# Recognition of a DUF3846 protein by a helical minibinder

The target is a DUF3846 domain-containing protein from Microbacteriaceae, possibly one domain of the full protein. Its binding site combines a largely hydrophobic helical surface with flanking loops.

Target sequence: MVRSIVIPHDPARSPRLRHLATASEFQAAVDGWLEPIEMPTLGVTVYVNEAARREHHPINCRAMALWWLYSAEPTEYPIFLGDVVLTGTGAEEDEVLLEQIVRDVFEEREFVVQVMPHGRGPWQDSFARFTDVFDAATWCMLLVSTLRPGAGVRLQSRAPERDGSARHDRGGDALW

The starting binder has 67 residues and two helices: PRAMKSLEILNYFVIIMIEPMIKKLKKELKKLEEDDDDDPEYKEEIKEKLKFLEKLLKSMKERAEER

Co-folded model of the target and the binder:
């Protein structure tokens, strides 16, 4: 039994946190036979349908954006088609990143897009805020395409304020 | 595994990601303008997001036409 994040390709369907145990359960989640895409530096395995290209499954934009967000220095990306399942590799250190992704996807949070337009100096809040990590990650992908080489873009995650409380700084949101 | 270079992925997915985001934001803005009620800062944030996205989309389409 492995804790997994099911991300449908259809943006109208919500991601789901599942506890999958059998090959049948993984196969049902991607609607077919499994193809693993192992990302050891990320500590995550992404399962896709092995026939997704042949069967013309749509691009999974949320999976692409999320993978981009958590990649340290991406030079090449797999293309994720159809419904996908993200899971840890079972190593203890890999479960830390999976837990961060689970919190970012499923907990109620505010994401602030920060920029470092000259590649140095303090991170600056931009005007852009989101409650959906996939929208926030997509925004960051778009923003970085307009900035000078070497500029920084990141997300800062904050708990929603209740009654004027100071914004909360979580240990994981500065580690993107 | 099938892979694309980081820059190619960025260019390829920018166009397919922009239009749904614009549509979503326009729907939200219309809803807020019908209320014409609260949160002028949020309304302005949506307008600024739309301005950025529409400018970027236009730029990306022009580059595609030049090829």
């Amino acid at each position: 039994m492995v804790r997994s994040i099911v991300i449908p390709h259809d943006p109208a369907r919500s991601p789901r946190l599942r506890h999958l145990a059998t090959a049948s359960e993984f196969q049902a989640a991607v609607d077919g036979w499994l193809e693993p895409i192992e990302m050891p530096t990320l500590g995550v395995t992404v399962y896709v349908n092995e026939a997704a290209r042949r069967e013309h499954h749509p691009i999974n934009c949320r999976a692409m954006a999320l993978w981009w967000l958590y990649s340290a220095e991406p030079t090449e990306y797999p293309i994720f088609l159809g419904d996908v399942v993200l899971t840890g590799t079972g190593a203890e250190e890999d479960e830390v990143l999976l837990e961060q992704i689970v919190r970012d996807v499923f907990e109620e949070r505010e994401f602030v897009v920060q920029v470092m337009p000259h590649g140095r100096g303090p991170w600056q809040d931009s005007f852009a805020r989101f409650t959906d990590v996939f929208d926030a990650a997509t925004w960051c992908m778009l923003l970085v395409s307009t900035l000078r080489p070497g500029a920084g873009v990141r997300l800062q995650s904050r708990a929603p304020e209740r009654d004027g409380s100071a914004r909360h700084d979580r240990g994981g949101d500065a580690l993107w | 595994p099938r892979a694309m270079k980081s820059l190619e992925i960025l260019n390829y997915f920018v166009i397919i990601m922009i239009e749904p985001m614009i549509k979503k934001l326009k729907k939200e803005l219309k809803k807020l303008e019908e209320d014409d009620d609260d949160d002028p800062e949020y309304k302005e944030e949506i307008k600024e997001k739309l301005k950025f996205l529409e400018k970027l989309l236009k730029s990306m389409k022009e580059r595609a036409e030049e090829r």

All structures and binding effects described here are computed rather than measured. Each variant makes replacements in the current lead, the best binder so far, and is compared with it.

## 1. Positions 3 and 53

Changing alanine 3 to lysine and leucine 53 to arginine greatly reduces predicted binding. Ala3 only brushes the target, whereas Leu53 rests against target Trp139. No reliable pose emerges, but placing a charge at that hydrophobic contact is a plausible cause.

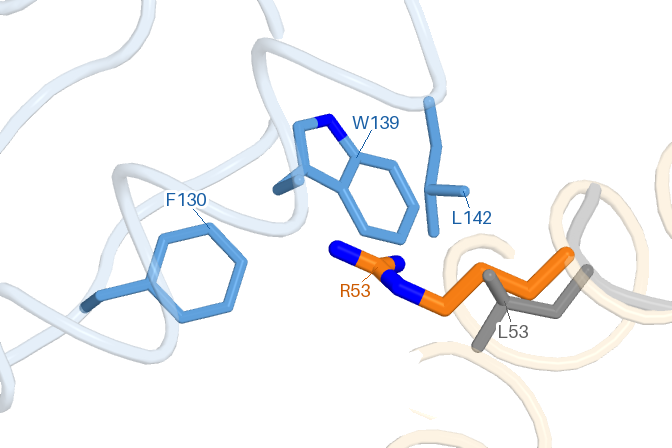
Leucine 53 (gray) to arginine (orange), overlaid on the earlier pose, with target Phe130, Trp139 and Leu142 in blue. Throughout, dashed lines are the polar contacts of just the one model drawn; the discussion ignores those that don't recur across predictions.

## 2. Positions 2, 16 and 49

With arginine 2 to alanine, isoleucine 16 to glutamine and lysine 49 to proline, the variant comes out far behind in the prediction. It cannot be placed confidently. In the lead, Lys49 lies against target Phe127, Ala128, Phe130 and Trp139 and hydrogen-bonds to the backbone of target Arg129. Proline probably sacrifices these contacts and distorts the second helix.

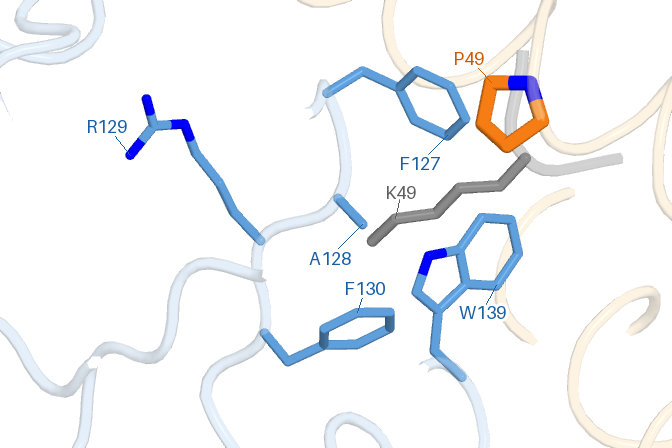
Lysine 49 to proline, beside target Phe127, Arg129 and Trp139.

## 3. Positions 9 and 56

Isoleucine 9 to threonine with leucine 56 to phenylalanine is predicted to diminish binding. The smaller, more polar Thr9 loses the packing against target Met64 and Tyr77. Phe56 still meets target Leu142 and Thr146, making position 9 the likelier source of the loss.

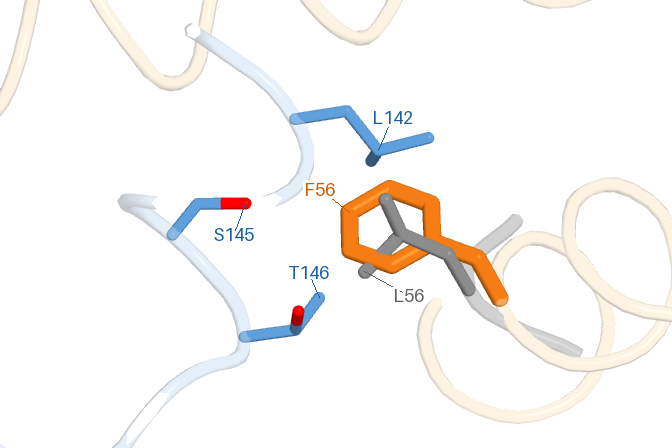
Leucine 56 to phenylalanine, near target Leu142 and Thr146.

## 4. Positions 2 and 21

After arginine 2 to methionine and methionine 21 to asparagine, predicted binding is essentially unchanged. Met2 packs against target Arg53 and Ile79, forming a backbone hydrogen bond with the latter, while Asn21 gives up packing against target Asp135 and Thr138. Gain and loss may cancel. The starting design remains the lead.

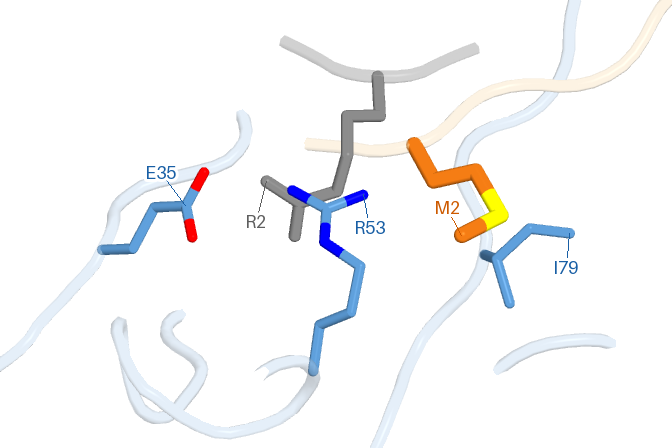
Arginine 2 to methionine, near target Arg53 and Ile79.

## 5. Positions 2, 6 and 49

Arginine 2 to aspartate, serine 6 to tyrosine and lysine 49 to leucine sharply reduce predicted binding. No dependable pose is found. Leucine suits a helix but lacks lysine's hydrogen-bonding tip, and the contact of Ser6 with target Thr75 may also suffer.

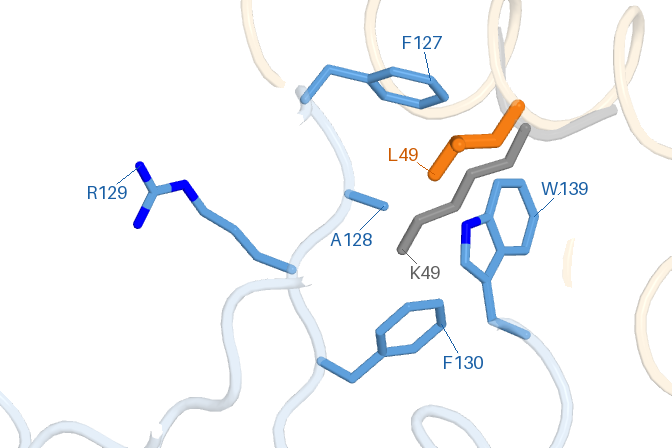
Lysine 49 to leucine, overlaid on the earlier pose beside target Phe127, Arg129 and Trp139.

## 6. Positions 14, 17 and 59

Valine 14 to isoleucine, methionine 17 to asparagine and serine 59 to leucine improve predicted binding. Ile14 keeps the contact with target Leu142 and may fill that space better. Asn17 retains target Thr138 but loses target Cys61, and Leu59 makes no lasting contact. The contacts do not clearly explain the gain. All three replacements enter the current lead.

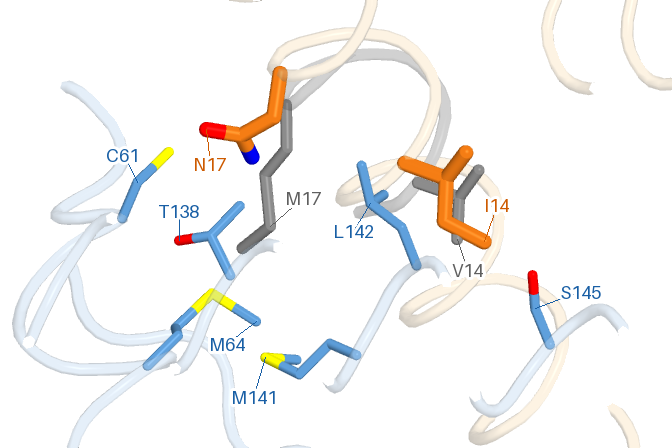
Methionine 17 to asparagine and valine 14 to isoleucine, near target Cys61, Thr138 and Leu142.

## 7. Positions 24 and 49

Combining lysine 24 to arginine with lysine 49 to tyrosine is predicted to diminish binding greatly. The binder docks differently: Tyr49 lies against target Ile59, Cys61 and Met64, and position 24 trades its salt bridge with target Asp135 for contacts with target Tyr77 and Ile79. This suggests that an anchor of the original pose is lost.

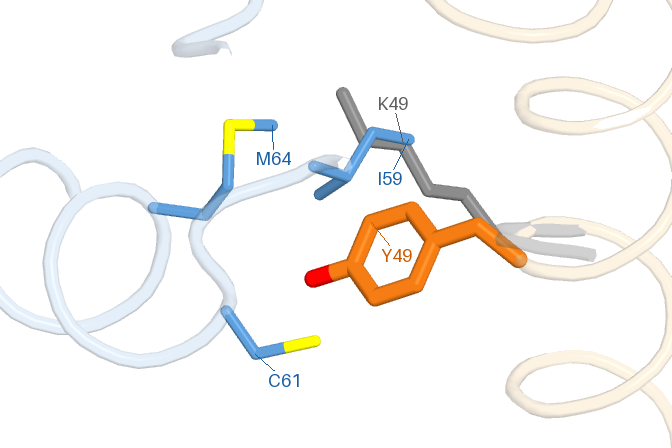
Lysine 49 to tyrosine, with the old binder overlaid on the new pose beside target Ile59, Cys61 and Met64.

## 8. Positions 42, 49 and 58

Tyrosine 42 to alanine, lysine 49 to tyrosine and lysine 58 to alanine leave the variant far behind in the prediction. Its pose is uncertain. Neither Tyr42 nor Lys58 steadily touches the target in the lead, so suspicion again falls on losing Lys49.

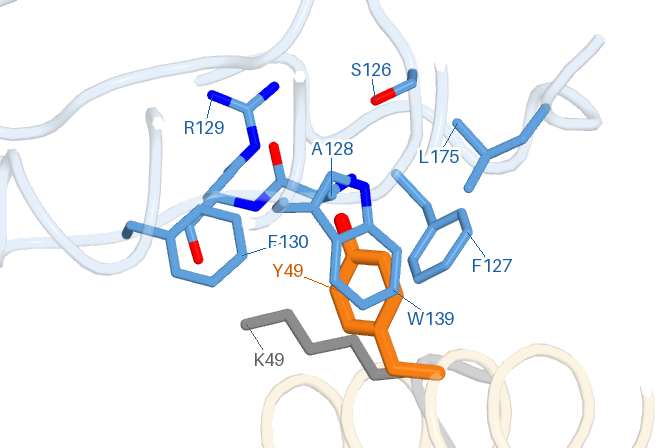
Lysine 49 to tyrosine, overlaid on the earlier pose beside target Phe127, Arg129 and Trp139.

## 9. Positions 6, 13 and 24

With serine 6 to isoleucine, phenylalanine 13 to valine and lysine 24 to arginine, the variant comes out ahead in the prediction and becomes the current lead. Ile6 packs against target Tyr77, which serine only grazed. Val13 still reaches target Cys61, Met64 and Met141, and Arg24 preserves the salt bridge. Binder Leu10 and Ile14 gain contact with target Met141, perhaps because the smaller valine lets the helix settle closer.

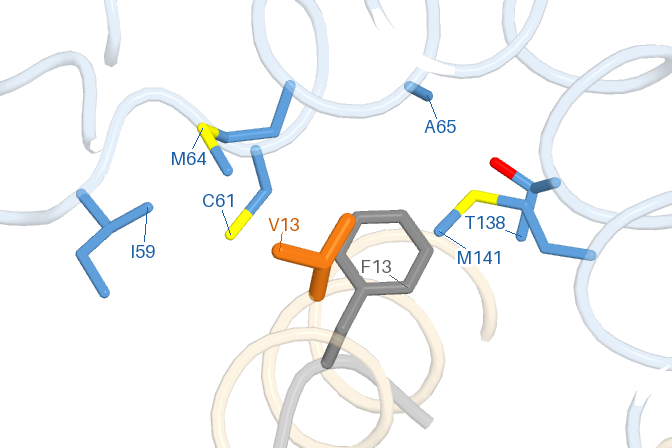
Phenylalanine 13 to valine, near target Cys61, Met64 and Met141.

## 10. Positions 10, 16 and 45

Leucine 10 to phenylalanine, isoleucine 16 to valine and glutamate 45 to tyrosine leave predicted binding about level. Phe10 reaches target Trp68 and Tyr77 as well as Met141, while Val16 and Tyr45 preserve existing contacts. However, the pose shifts and binder Phe52 leaves target Leu142, possibly offsetting the added packing. The lead stands.

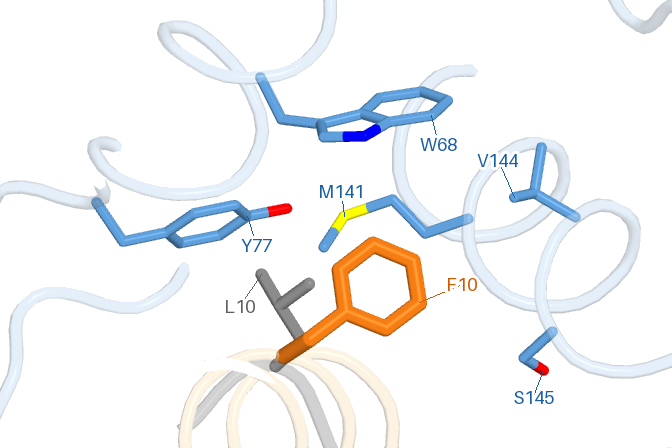
Leucine 10 to phenylalanine, near target Trp68, Tyr77 and Met141.

## 11. Positions 18, 21 and 45

After isoleucine 18 to valine, methionine 21 to isoleucine and glutamate 45 to glutamine, predicted binding is reduced. Contacts at positions 18 and 21 persist, but Gln45 loses both the packing against target Phe127 and the hydrogen bond to the target's Arg129 backbone. A looser hold on this loop may be responsible.

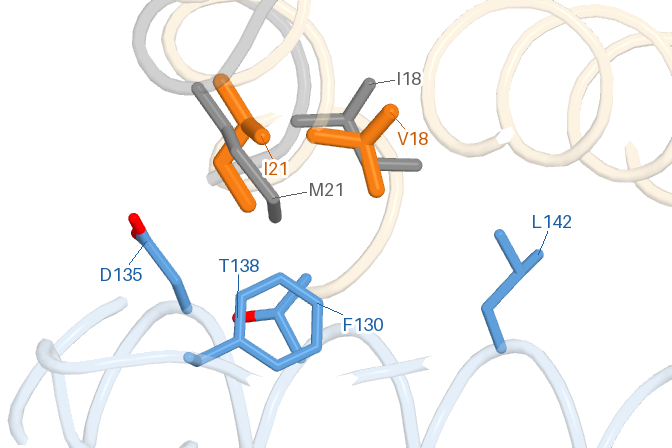
Methionine 21 to isoleucine and isoleucine 18 to valine, near target Asp135, Thr138 and Leu142.

## 12. Positions 14, 24 and 49

Isoleucine 14 to methionine, arginine 24 to phenylalanine and lysine 49 to glutamine are predicted to diminish binding severely. No convincing complex results. Phenylalanine cannot form the salt bridge to target Asp135, and glutamine is shorter than lysine and uncharged, so both helices may lose their hold.

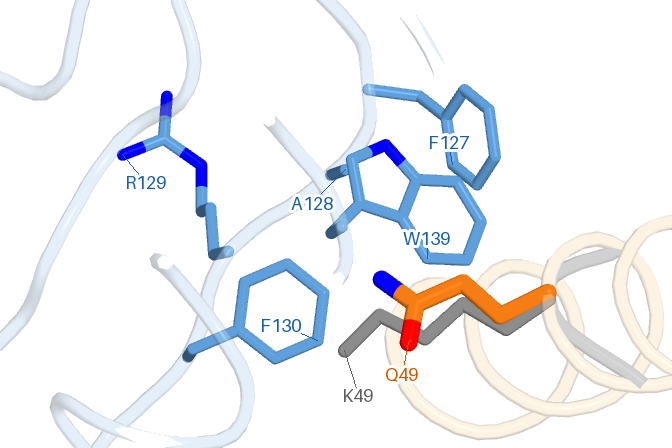
Lysine 49 to glutamine, overlaid on the earlier pose beside target Phe127, Arg129 and Trp139.

## 13. Positions 20, 21 and 49

Proline 20 to tyrosine, methionine 21 to histidine and lysine 49 to valine greatly reduce predicted binding. The binder's placement is unresolved. Short, branched valine probably cannot reach the target loop as lysine does, although the other replacements may contribute.

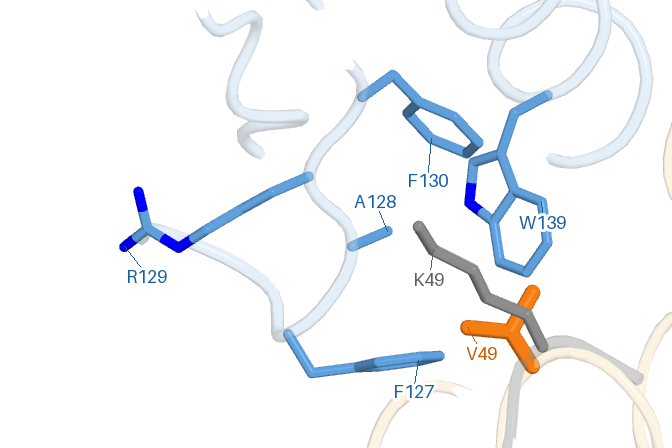
Lysine 49 to valine, overlaid on the earlier pose beside target Phe127, Arg129 and Trp139.

## 14. Positions 13, 48 and 56

The variant carrying valine 13 to serine, glutamate 48 to aspartate and leucine 56 to alanine falls far behind in the prediction. Ser13 loses target Met64 and Met141, Ala56 loses target Thr146, and Asp48 keeps target Phe127. Binder Leu10 and Tyr12 also lose packing, and Glu45 its hydrogen bond. A polar serine facing two methionines is a likely liability.

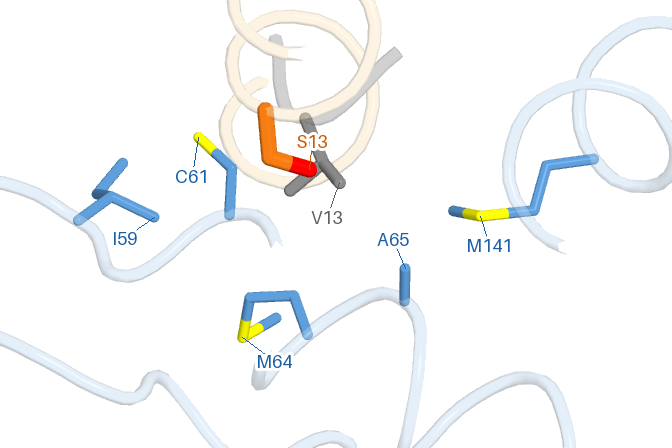
Valine 13 to serine, near target Cys61, Met64 and Met141.

## 15. Positions 10, 17 and 48

Leucine 10 to glutamine, asparagine 17 to leucine and glutamate 48 to aspartate reduce predicted binding. In the current lead, Asn17 hydrogen-bonds to target Thr138 and the target's Cys61 backbone. Leucine keeps the packing but cannot make these bonds. Gln10 loses target Met141 and the pose shifts, so both polar and hydrophobic losses may matter.

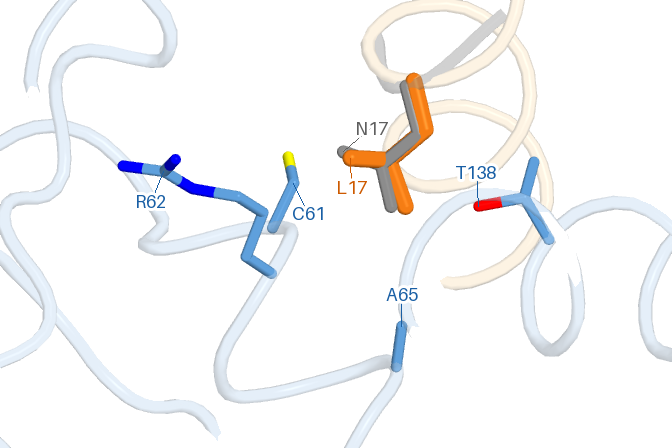
Asparagine 17 to leucine, near target Cys61 and Thr138.

## 16. Positions 10, 21 and 45

With leucine 10 to alanine, methionine 21 to leucine and glutamate 45 to lysine, predicted binding is sharply reduced. There is no trustworthy pose to inspect. Alanine may be too short to reach target Met141, and the charge reversal may be unfavorable beside target Arg129.

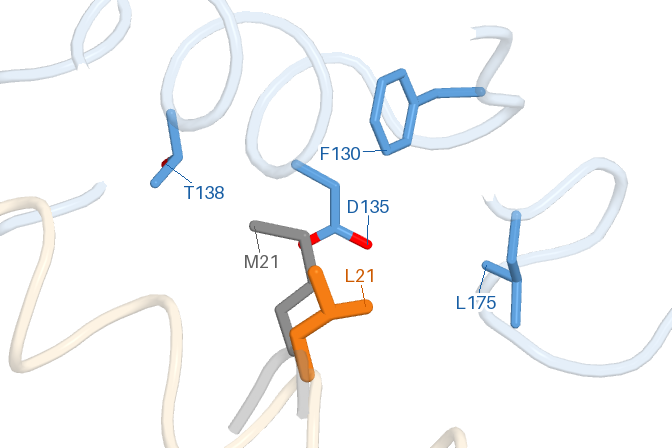
Methionine 21 to leucine, overlaid on the earlier pose beside target Asp135 and Thr138.

## 17. Positions 16 and 56

Isoleucine 16 to glutamine with leucine 56 to glycine is predicted to boost binding, and both replacements are kept. Gln16 maintains contact with target Cys61, while Gly56 only grazes target Leu142. Binder Ile18 and Met60 now pack against that leucine, and Arg63 hydrogen-bonds to the target's Ser145 backbone. Although glycine usually destabilizes helices, removing the side chain may let these neighbors approach.

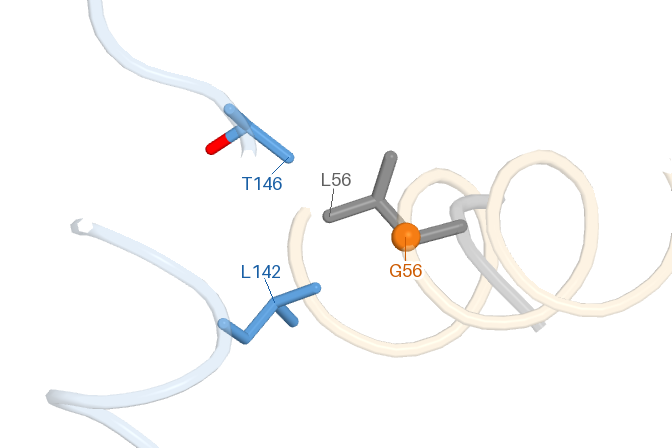
Leucine 56 to glycine, near target Leu142 and Thr146.

## What the target favors

Variant 17 is the best design overall, with a confidently modelled interface and predicted binding far above that of the start. It carries the replacements from variants 6, 9 and 17.

Final sequence: PRAMKILEILNYVIIQNIEPMIKRLKKELKKLEEDDDDDPEYKEEIKEKLKFLEKGLKLMKERAEER

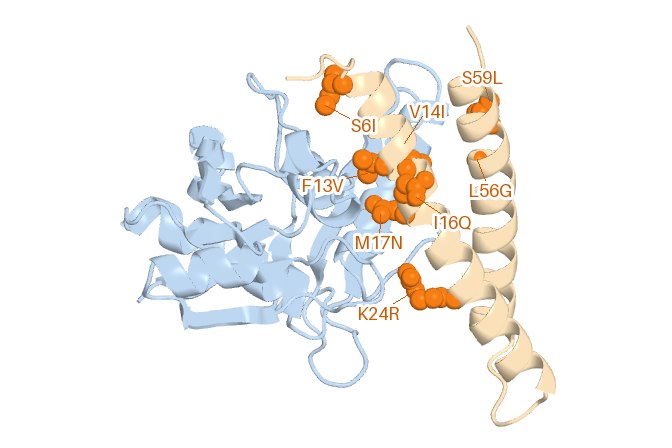
The final complex, with the target pale blue, the binder pale orange and side chains that differ from the start as orange spheres.

Because replacements always come in groups, individual roles are inferred. On the binder's first helix, the predictions favor aliphatic side chains at positions 6, 9, 10, 13, 14 and 18, covering target Tyr77, Ile79, Met64, Met141 and Leu142. They also favor a hydrogen-bonding asparagine at 17 and a positive charge at 24, opposite target Asp135.

On the second helix, they favor Lys49 and Glu45 against the target loop from Phe127 to Phe130, although tyrosine appears tolerated at 45. Hydrophobic Phe52 and Leu53 cover target Trp139, and position 56 can be glycine when its neighbors engage target Leu142.

The predictions argue against polar side chains at binder positions 9, 10 and 13 and positive charges at 45 and 53. Above all, they argue for keeping Lys49, since every variant that replaces it comes out far behind.